# Designing a minibinder against a group 1 glycosyl transferase: replacements at a strand-and-helix site

Target, a group 1 glycosyl transferase from Butyrivibrio sp. YAB3001 (possibly one domain of it): MVTGTNVVVCTSLMECLPTTAIEGFMHKCVVIVPDTAGISDYIENGKNGFIYKCNNKEALAESIKYVIDNREAMAEVKEEARKTYERFFQYDSLRKAFLKELSIKE

Starting binder, 72 residues: MEYYEFKIKSGDKSSTLRFDKDGKLLSAKGDDVKKFSDFYKSNLLDKVIKNIVDRIENKDITIYINFLDENQ

Predicted structure:
């Protein structure tokens, strides 16, 4: 993969942890997801990714435009995306999160 | 050469669109290429983004956007 991948938009409405968004965090991409996606619980809008109102195409287009127009500022967002991956989605962290969601104690 | 690349994936279909920094279409390949070419005559990136988003009707779609700034 060319190192130029910068933004991952996942439009899944109800998927809890879409793999493509997690991969976006892992690879220092700006991740954009709808507010109904479970992974949005791990995003602080504008800090480590972006959340748009579900089914609001204008909001989605505005988020994409904002990211493209503000590439230099997105360097910090990309660093925070990697940190989000490391805190919540690396192998051990993801295992613990899944067990918690299923109400299974370690 | 600097350009933007939009890879749009929906189920088994995939389209790749490339634009220069001004929003001019450089290439389009993949599924339904003709539908994209008519929308990009404006040479305005804002309209390009809007047109792409309008095509993501209520489906599980992934869009990868690349800023390719390396010598190629």
């Amino acid at each position: 993969m060319v190192t130029g991948t910068n933004v991952v938009v996942c439009t899944s409405l109800m998927e809890c942890l879409p793999t493509t968004a997690i991969e976006g965090f892992m690879h220092k991409c700006v991740v954009i997801v709808p507010d109904t996606a479970g992974i949005s619980d791990y995003i602080e809008n504008g800090k480590n990714g972006f959340i748009y109102k579900c089914n609001n195409k204008e909001a989605l287009a505005e988020s994409i435009k904002y990211v493209i127009d503000n590439r230099e500022a997105m360097a910090e967002v990309k660093e925070e995306a990697r940190k989000t991956y490391e805190r919540f989605f690396q192998y051990d962290s993801l295992r613990k999160a899944f067990l918690k969601e299923l109400s299974i104690k370690e | 050469m600097e350009y933007y690349e939009f890879k749009i994936k929906s189920g088994d279909k995939s389209s790749t669109l490339r634009f220069d920094k001004d929003g001019k279409l450089l290439s389009a390949k993949g599924d339904d290429v003709k539908k994209f070419s008519d929308f990009y005559k404006s040479n305005l990136l804002d309209k390009v983004i809007k047109n792409i988003v309008d095509r993501i009707e209520n489906k599980d779609i992934t869009i990868y956007i690349n800023f390719l700034d390396e010598n190629q």

The site on the target has two parts. One is an edge made of residues Met1 to Cys10, mostly strand, running into a loop at Thr11 and Ser12. The other is a helical face from Lys57 to Arg71, which mixes greasy residues (Leu60, Ala61, Ile64, Ile68) with positive ones (Lys57, Lys65, Arg71).

The binder's fourth strand, residues 62 to 68, lies along the target's edge. There Ile63 and Ile65 pair backbone to backbone with target Val9, Asn6 and Val7. The binder's second helix covers the target's helical face: Ile49 and Val53 sit on the greasy part, and Asp46 forms a salt bridge with target Lys65. The binder loop between them meets target Thr11 and Ser12.

All structures and binding effects here come from computation; none were measured. Each variant is compared with the current lead, which at first is the starting binder.

## Phe6Tyr + Asp46Glu + Ile49Met + Ile61Trp

In the lead, Phe6 grazes target Ile68, Asp46 is bonded to Lys65, Ile49 covers Ala61, Ile64 and Lys65, and Ile61 holds Thr11 through its backbone. This variant is computed to be strongly unfavorable, so the lead stays. Trp61 keeps the backbone bonds and adds contact with target Thr11 and Leu60. Met49, however, keeps only Ile64, and Glu46 touches Lys65 without the salt bridge. The thinner helix contact may be part of the reason.

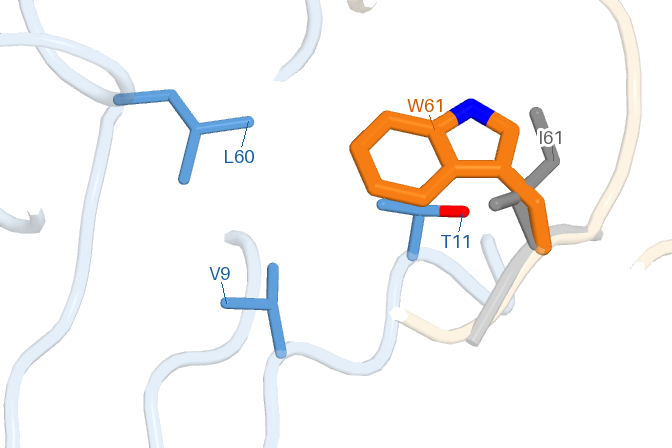
Ile61Trp, with the old side chain gray, the new one orange and target residues Val9, Thr11 and Leu60 blue. The close-ups each come from a single predicted structure, whose polar contacts are dashed; the text follows the consensus of the predictions, so the two can differ.

## Tyr4Phe + Ile63Met + Ile65Met + Phe67Arg

Tyr4 rests on target Ile68. Ile63 and Ile65 pair with the target strand and pack on its valines, while Phe67 covers Asn6, Ile68 and Arg71. By the model, the variant is far less likely to bind, and the lead is unchanged. No dependable placement emerges, so the new contacts can't be read. One plausible problem is Arg67, which would bring positive charge towards target Arg71.

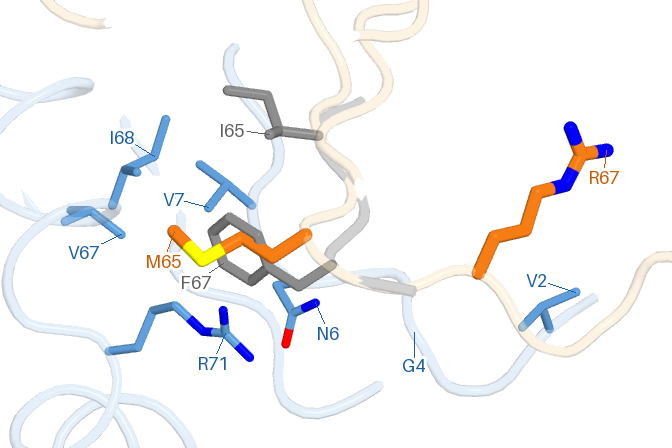
Ile65Met and Phe67Arg, laid onto the earlier design's pose, near target Asn6, Val7, Ile68 and Arg71.

## Ser15Val + Asp46Glu + Ile61Thr + Phe67Leu

Ser15 has no steady contact with the target. Asp46, Ile61 and Phe67 have the roles already described. This combination is computed to be favorable and becomes the current lead, carrying all four replacements. Thr61 keeps both backbone bonds to target Thr11. Glu46 still lies against Lys65 but loses the salt bridge, and Leu67 touches only Arg71. On paper the interface has shrunk, so the contacts don't explain the gain.

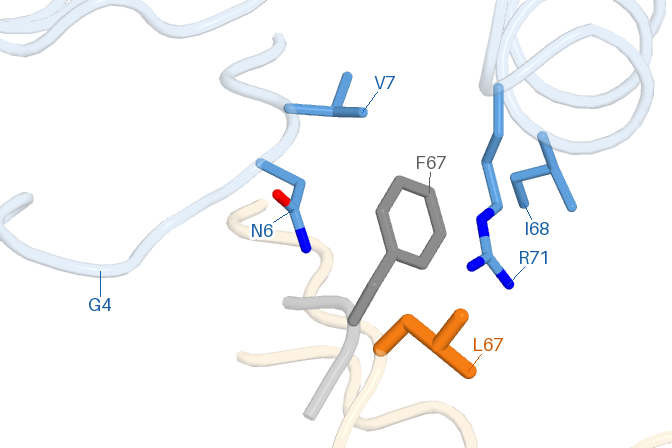
Phe67Leu beside target Gly4, Asn6, Val7, Ile68 and Arg71.

## Glu46Asp + Ile56Gly + Thr61Ser + Leu67Phe

Here Glu46 lies on target Lys65, Ile56 makes a backbone bond to Lys57, Thr61 holds Thr11 and Leu67 touches Arg71. The variant is computed to be unfavorable, and the lead stands. Asp46 recovers its salt bridge, Phe67 recovers Asn6 and Ile68, and Ser61 keeps the backbone bonds. Gly56 touches nothing steadily. Glycine's flexibility, which tends to loosen a helix, is a possible cause.

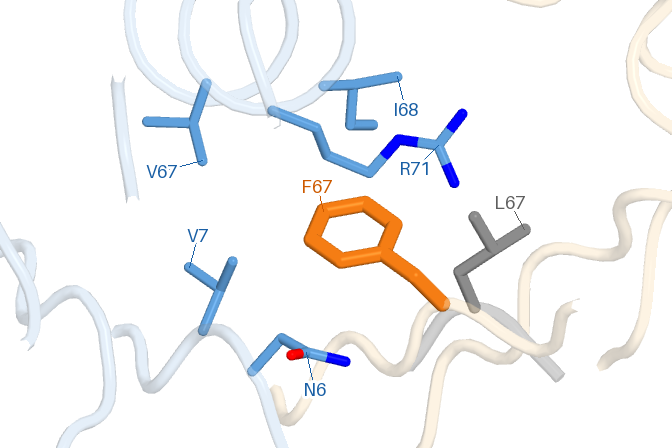
Leu67Phe beside target Asn6, Val7, Val67, Ile68 and Arg71.

## Phe6Val + Ile49Ala + Asn58Asp + Ile65Met

Phe6 grazes target Ile68, Ile49 covers the helical face, Asn58 brushes Leu13 and Lys57, and Ile65 pairs with Asn6 and Val7. The model makes this variant far less likely to bind, and it isn't carried forward. Ala49 reaches only Ile64. Met65 gains Ile68 but loses the pairing with Asn6, and the binder's Leu45 now touches Ile68 too. Alanine is probably too small to fill isoleucine's place.

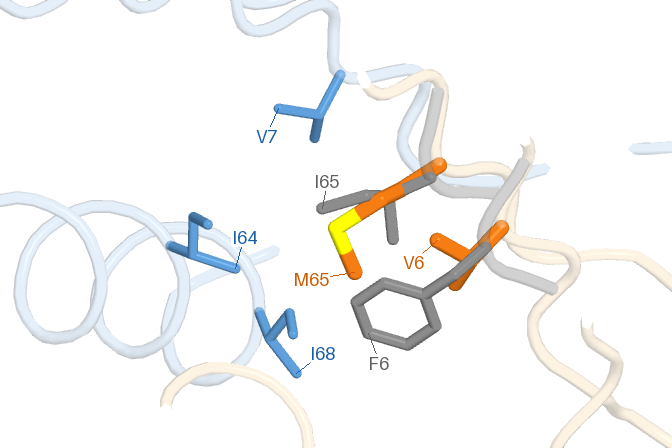
Ile65Met and Phe6Val near target Val7, Ile64 and Ile68.

## Ile49Lys + Lys50Ile + Asn58Glu + Tyr64Asp

Ile49 and Asn58 are as before, Lys50 lies lightly near target Glu58 and Ala61, and Tyr64 packs on Val8. The outcome is computed to be heavily unfavorable, so the lead remains. The predicted complex is too uncertain for its contacts to be trusted. A likely difficulty is Lys49, which swaps a greasy side chain for a positive charge close to target Lys65.

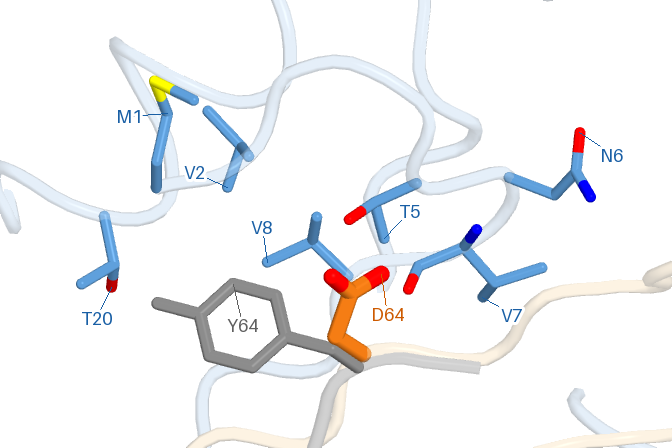
Tyr64Asp, laid onto the earlier design's pose, near target Val7, Val8 and Thr20.

## Val53Tyr + Asn58Asp + Ile63Leu + Asn66Arg

Val53 packs on target Lys57, Leu60 and Ala61, Ile63 pairs with Val9, and Asn66 skims Gly4, Thr5 and Asn6. Binding is much less likely, by the model, and the lead holds. Yet Tyr53 gains hydrogen bonds to target Asn55 while losing Ala61, Leu63 keeps every contact with Val9, and Arg66 packs on Asn6. Asp54 also gains a salt bridge with Lys57. These contacts don't account for so large a drop.

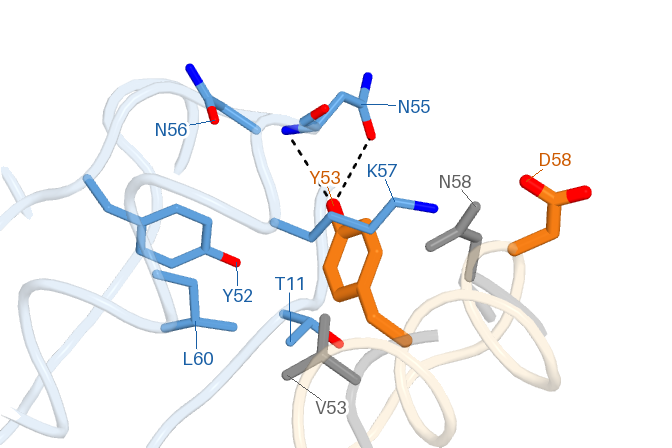
Val53Tyr and Asn58Asp, with the old binder laid onto the new pose, near target Asn55, Lys57 and Leu60.

## Ala28Pro + Ser42Ile + Asn58Asp + Leu67Phe

Ala28 and Ser42 have no steady contact with the target, and Asn58 and Leu67 have only small roles. This variant is computed to be unfavorable and is set aside. Phe67 gains a good deal, pairing with target Gly4 and Thr5 and packing on Ile68 and Arg71. The trouble may therefore lie inside the binder: proline is rigid and usually fits poorly within a strand, which is where residue 28 sits.

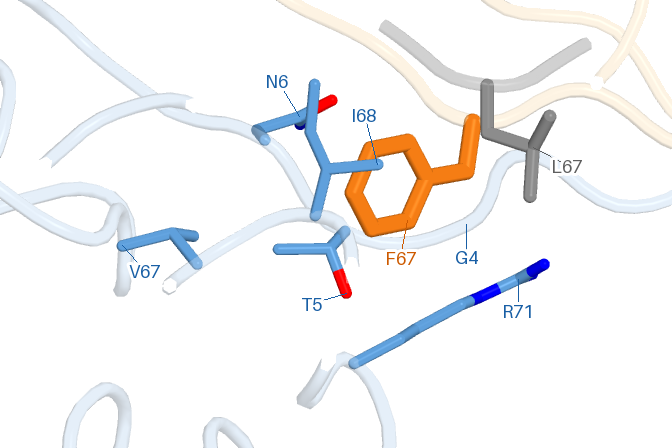
Leu67Phe beside target Gly4, Thr5, Asn6, Ile68 and Arg71.

## Lys50Asn + Asn58Phe + Thr61Leu + Ile65Tyr

Lys50 and Asn58 touch the target lightly. Thr61 holds Thr11 through its backbone, and Ile65 pairs with Asn6 and Val7 while packing on Val7 and Ile64. Once more the computed effect is strongly unfavorable, and nothing is carried forward. The model gives no pose firm enough to interpret. Tyrosine's extra bulk and polar group at position 65 may suit that greasy spot poorly.

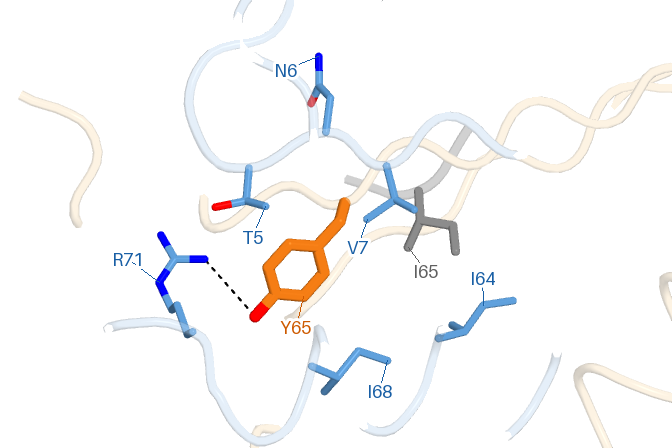
Ile65Tyr near target Asn6, Val7, Ile64 and Ile68.

## Val48Ser + Ile56Thr + Asn58Asp + Asp60Pro

Val48 makes no steady contact. Ile56 has its backbone bond to target Lys57, Asn58 brushes Leu13 and Lys57, and Asp60 hydrogen-bonds to Ser12. The variant is more likely to bind, by the model, and all four replacements enter the new current lead. Pro60 packs on Ser12, Leu45 reaches Ile68, Glu57 reaches Lys57 and Ile65 adds Thr5, though Leu67 lets go of Arg71. Removing Asp60's negative charge, which lies near target Glu15 in the starting pose, may help.

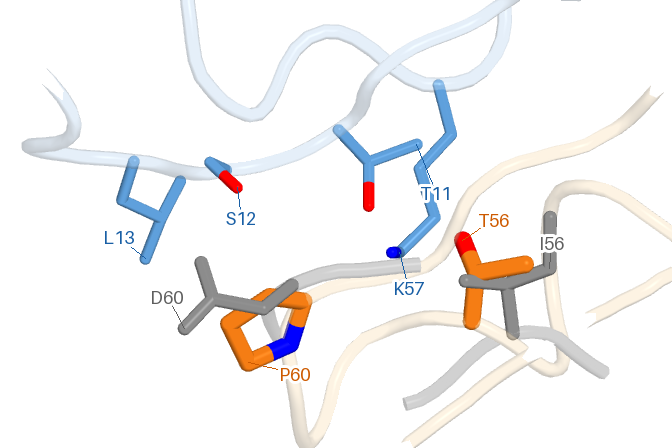
Asp60Pro and Ile56Thr near target Thr11, Ser12, Leu13 and Lys57.

## Ile49Val + Thr61Gly + Leu68Glu + Gln72Asn

Ile49 covers target Ala61, Ile64 and Lys65, Thr61 holds Thr11, Leu68 packs on Met1, and Gln72 is free of the target. Computed binding falls far below the lead, which stays in place. The pose shifts. Gly61 keeps its backbone bonds, but Val49 loses Lys65 and Glu68 loses Met1. A charged side chain is a poor substitute for leucine against greasy Met1, which probably contributes.

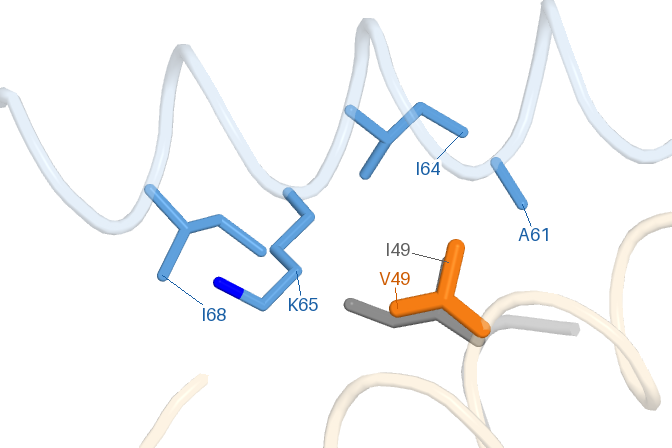
Ile49Val beside target Ala61, Ile64, Lys65 and Ile68.

## Glu57Trp + Pro60Thr + Thr62Asn + Ile65Phe

Glu57 lies on target Lys57, Pro60 on Ser12 and Thr62 on Thr20, while Ile65 packs on Thr5, Val7 and Ile64. The model judges this variant much less likely to bind, so the lead is kept. Trp57 finds no steady contact and Thr60 only grazes the loop. Phe65 gains Ile68 but loses its pairing with Asn6. Giving up the acid beside positively charged Lys57 is a likely cost.

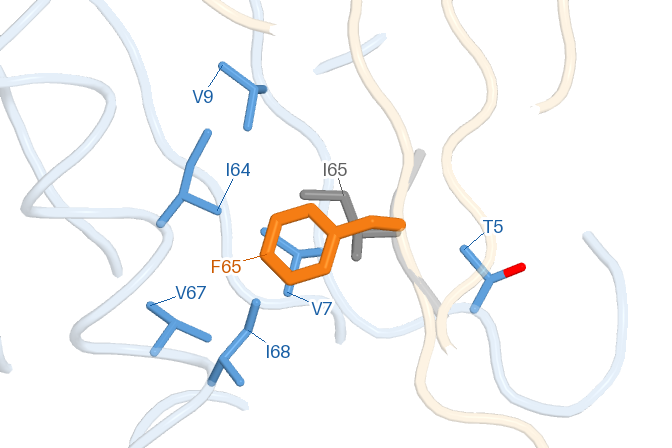
Ile65Phe near target Thr5, Val7, Ile64 and Ile68.

## Glu2Lys + Glu46Trp + Asn66Asp + Leu67Ile

Glu2 skims target Thr3 and Arg71, Glu46 lies on Lys65, and Asn66 hydrogen-bonds to Asn6. Leu67 pairs with Gly4 and makes a backbone bond to Thr3. The set is computed to be unfavorable, leaving the lead as it was. Trp46 spreads over Ala61, Glu62 and Lys65, and Asp66 keeps its bond. Ile67 packs on Ile68 and Arg71 but no longer pairs with Gly4, a loss that may matter.

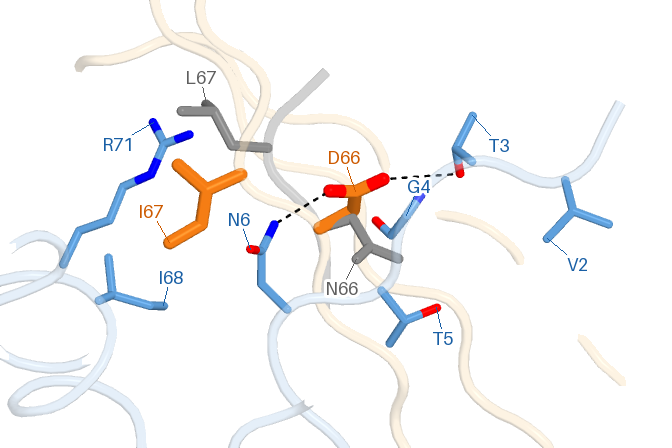
Leu67Ile and Asn66Asp near target Thr3, Gly4, Asn6, Ile68 and Arg71.

## Asp54Tyr + Thr62Phe + Asn66His + Leu67Val

Asp54 grazes target Lys57, Thr62 packs on Thr20, and Asn66 and Leu67 are as just described. This variant is less likely to bind, by the model, and the lead remains. Tyr54 packs on Lys57, Phe62 adds Cys10, and His66 bonds to Thr5. Against that, Val67 loses its pairing with Gly4, and Glu57 leaves Lys57. With gains and losses so mixed, the contacts offer no clear explanation.

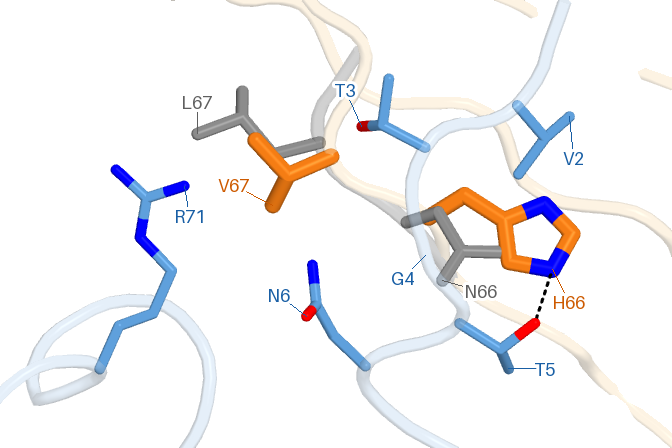
Leu67Val and Asn66His near target Thr3, Gly4, Thr5, Asn6 and Arg71.

## Leu45Val + Glu57Arg + Ile63Ala + Gln72Ala

Leu45 packs on target Ile68, Glu57 on Lys57 and Ile63 on Val9, where it also pairs; Gln72 is uninvolved. The computed result is strongly unfavorable, and the lead doesn't change. No trustworthy arrangement of the two chains appears. Arg57 is a plausible culprit, since it would set positive charge against target Lys57.

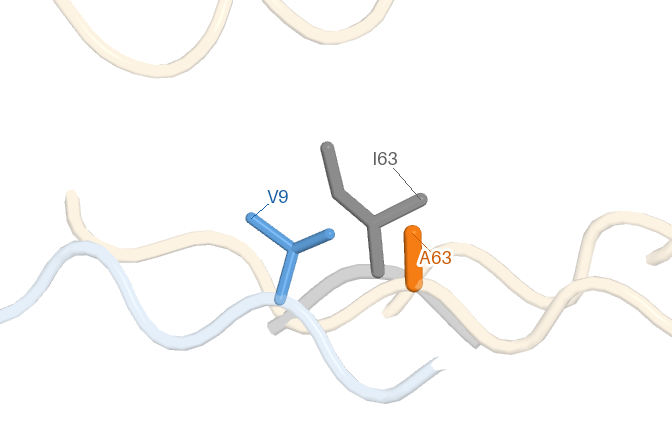
Ile63Ala beside target Val9.

## Glu2Asn + Phe6Tyr + Leu45Val + Glu46Asn

Glu2 skims target Thr3 and Arg71, Phe6 grazes Ile68, Leu45 packs on Ile68 and Glu46 lies on Lys65. Binding is far less likely, by the model, and the lead is retained. Val45 and Asn46 both lose steady contact, and Glu57 and Leu68 lose theirs as well. A shorter side chain at 45 and a missing negative charge at 46 fit this weakening.

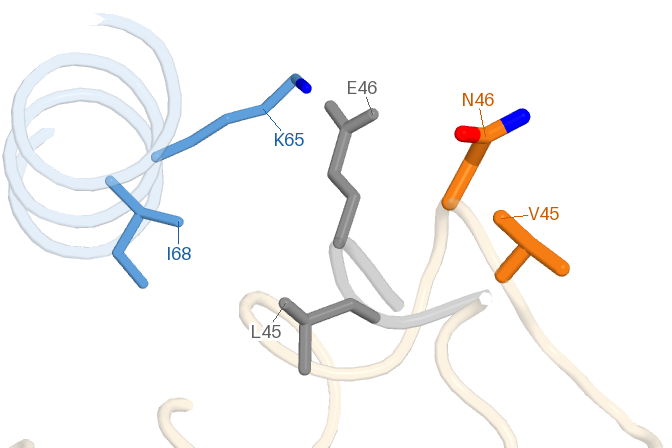
Glu46Asn and Leu45Val near target Lys65 and Ile68.

## The best design

The overall best is the lead set by Val48Ser + Ile56Thr + Asn58Asp + Asp60Pro, built on Ser15Val + Asp46Glu + Ile61Thr + Phe67Leu. It is computed to be more favorable than the starting binder.

Final binder: MEYYEFKIKSGDKSVTLRFDKDGKLLSAKGDDVKKFSDFYKSNLLEKSIKNIVDRTEDKPTTIYINLLDENQ

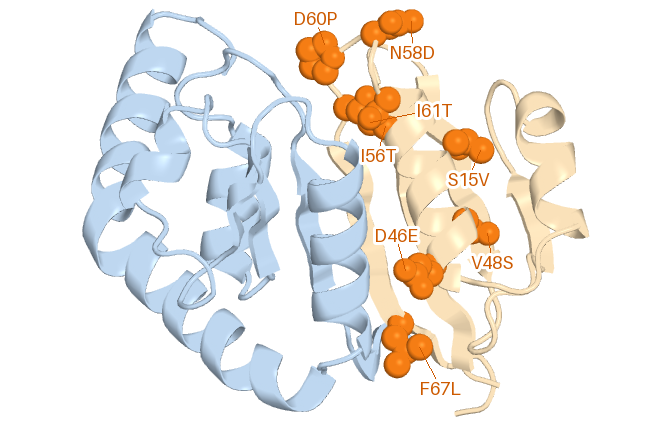
The whole final complex, with the target pale blue, the binder pale orange and the side chains that differ from the start shown as orange spheres.

## What this target wants from a binder

The predictions favor a greasy strand along the target's edge. Binder Ile63 and Ile65 pair with target Val9, Asn6 and Val7, and every variant that changes either one falls far behind. Leu67 is in the best design; phenylalanine, isoleucine, valine and arginine there all appear in weaker variants. Leu68 suits Met1, and the one variant with glutamate there does badly.

On the helix, the predictions favor Ile49 and Val53 over target Leu60, Ala61 and Ile64, with Leu45 on Ile68. Methionine, alanine, valine and lysine at 49 all come with large losses. Near Lys65 and Lys57, acids at 46 and 57 are the sensible choice. At 46, aspartate and glutamate each appear in leads, so a visible salt bridge isn't essential.

In the loop, position 61 holds target Thr11 through its backbone, and threonine is the best choice seen. Pro60 against Ser12 belongs to the best design. Asn58Asp appears in both better and worse variants, so it decides little alone.

What to avoid is added positive charge facing Lys57, Lys65 or Arg71, and polar or undersized side chains where the contact is greasy. More contacts don't guarantee a better prediction. Since replacements were always made in groups, these lessons about single positions remain tentative.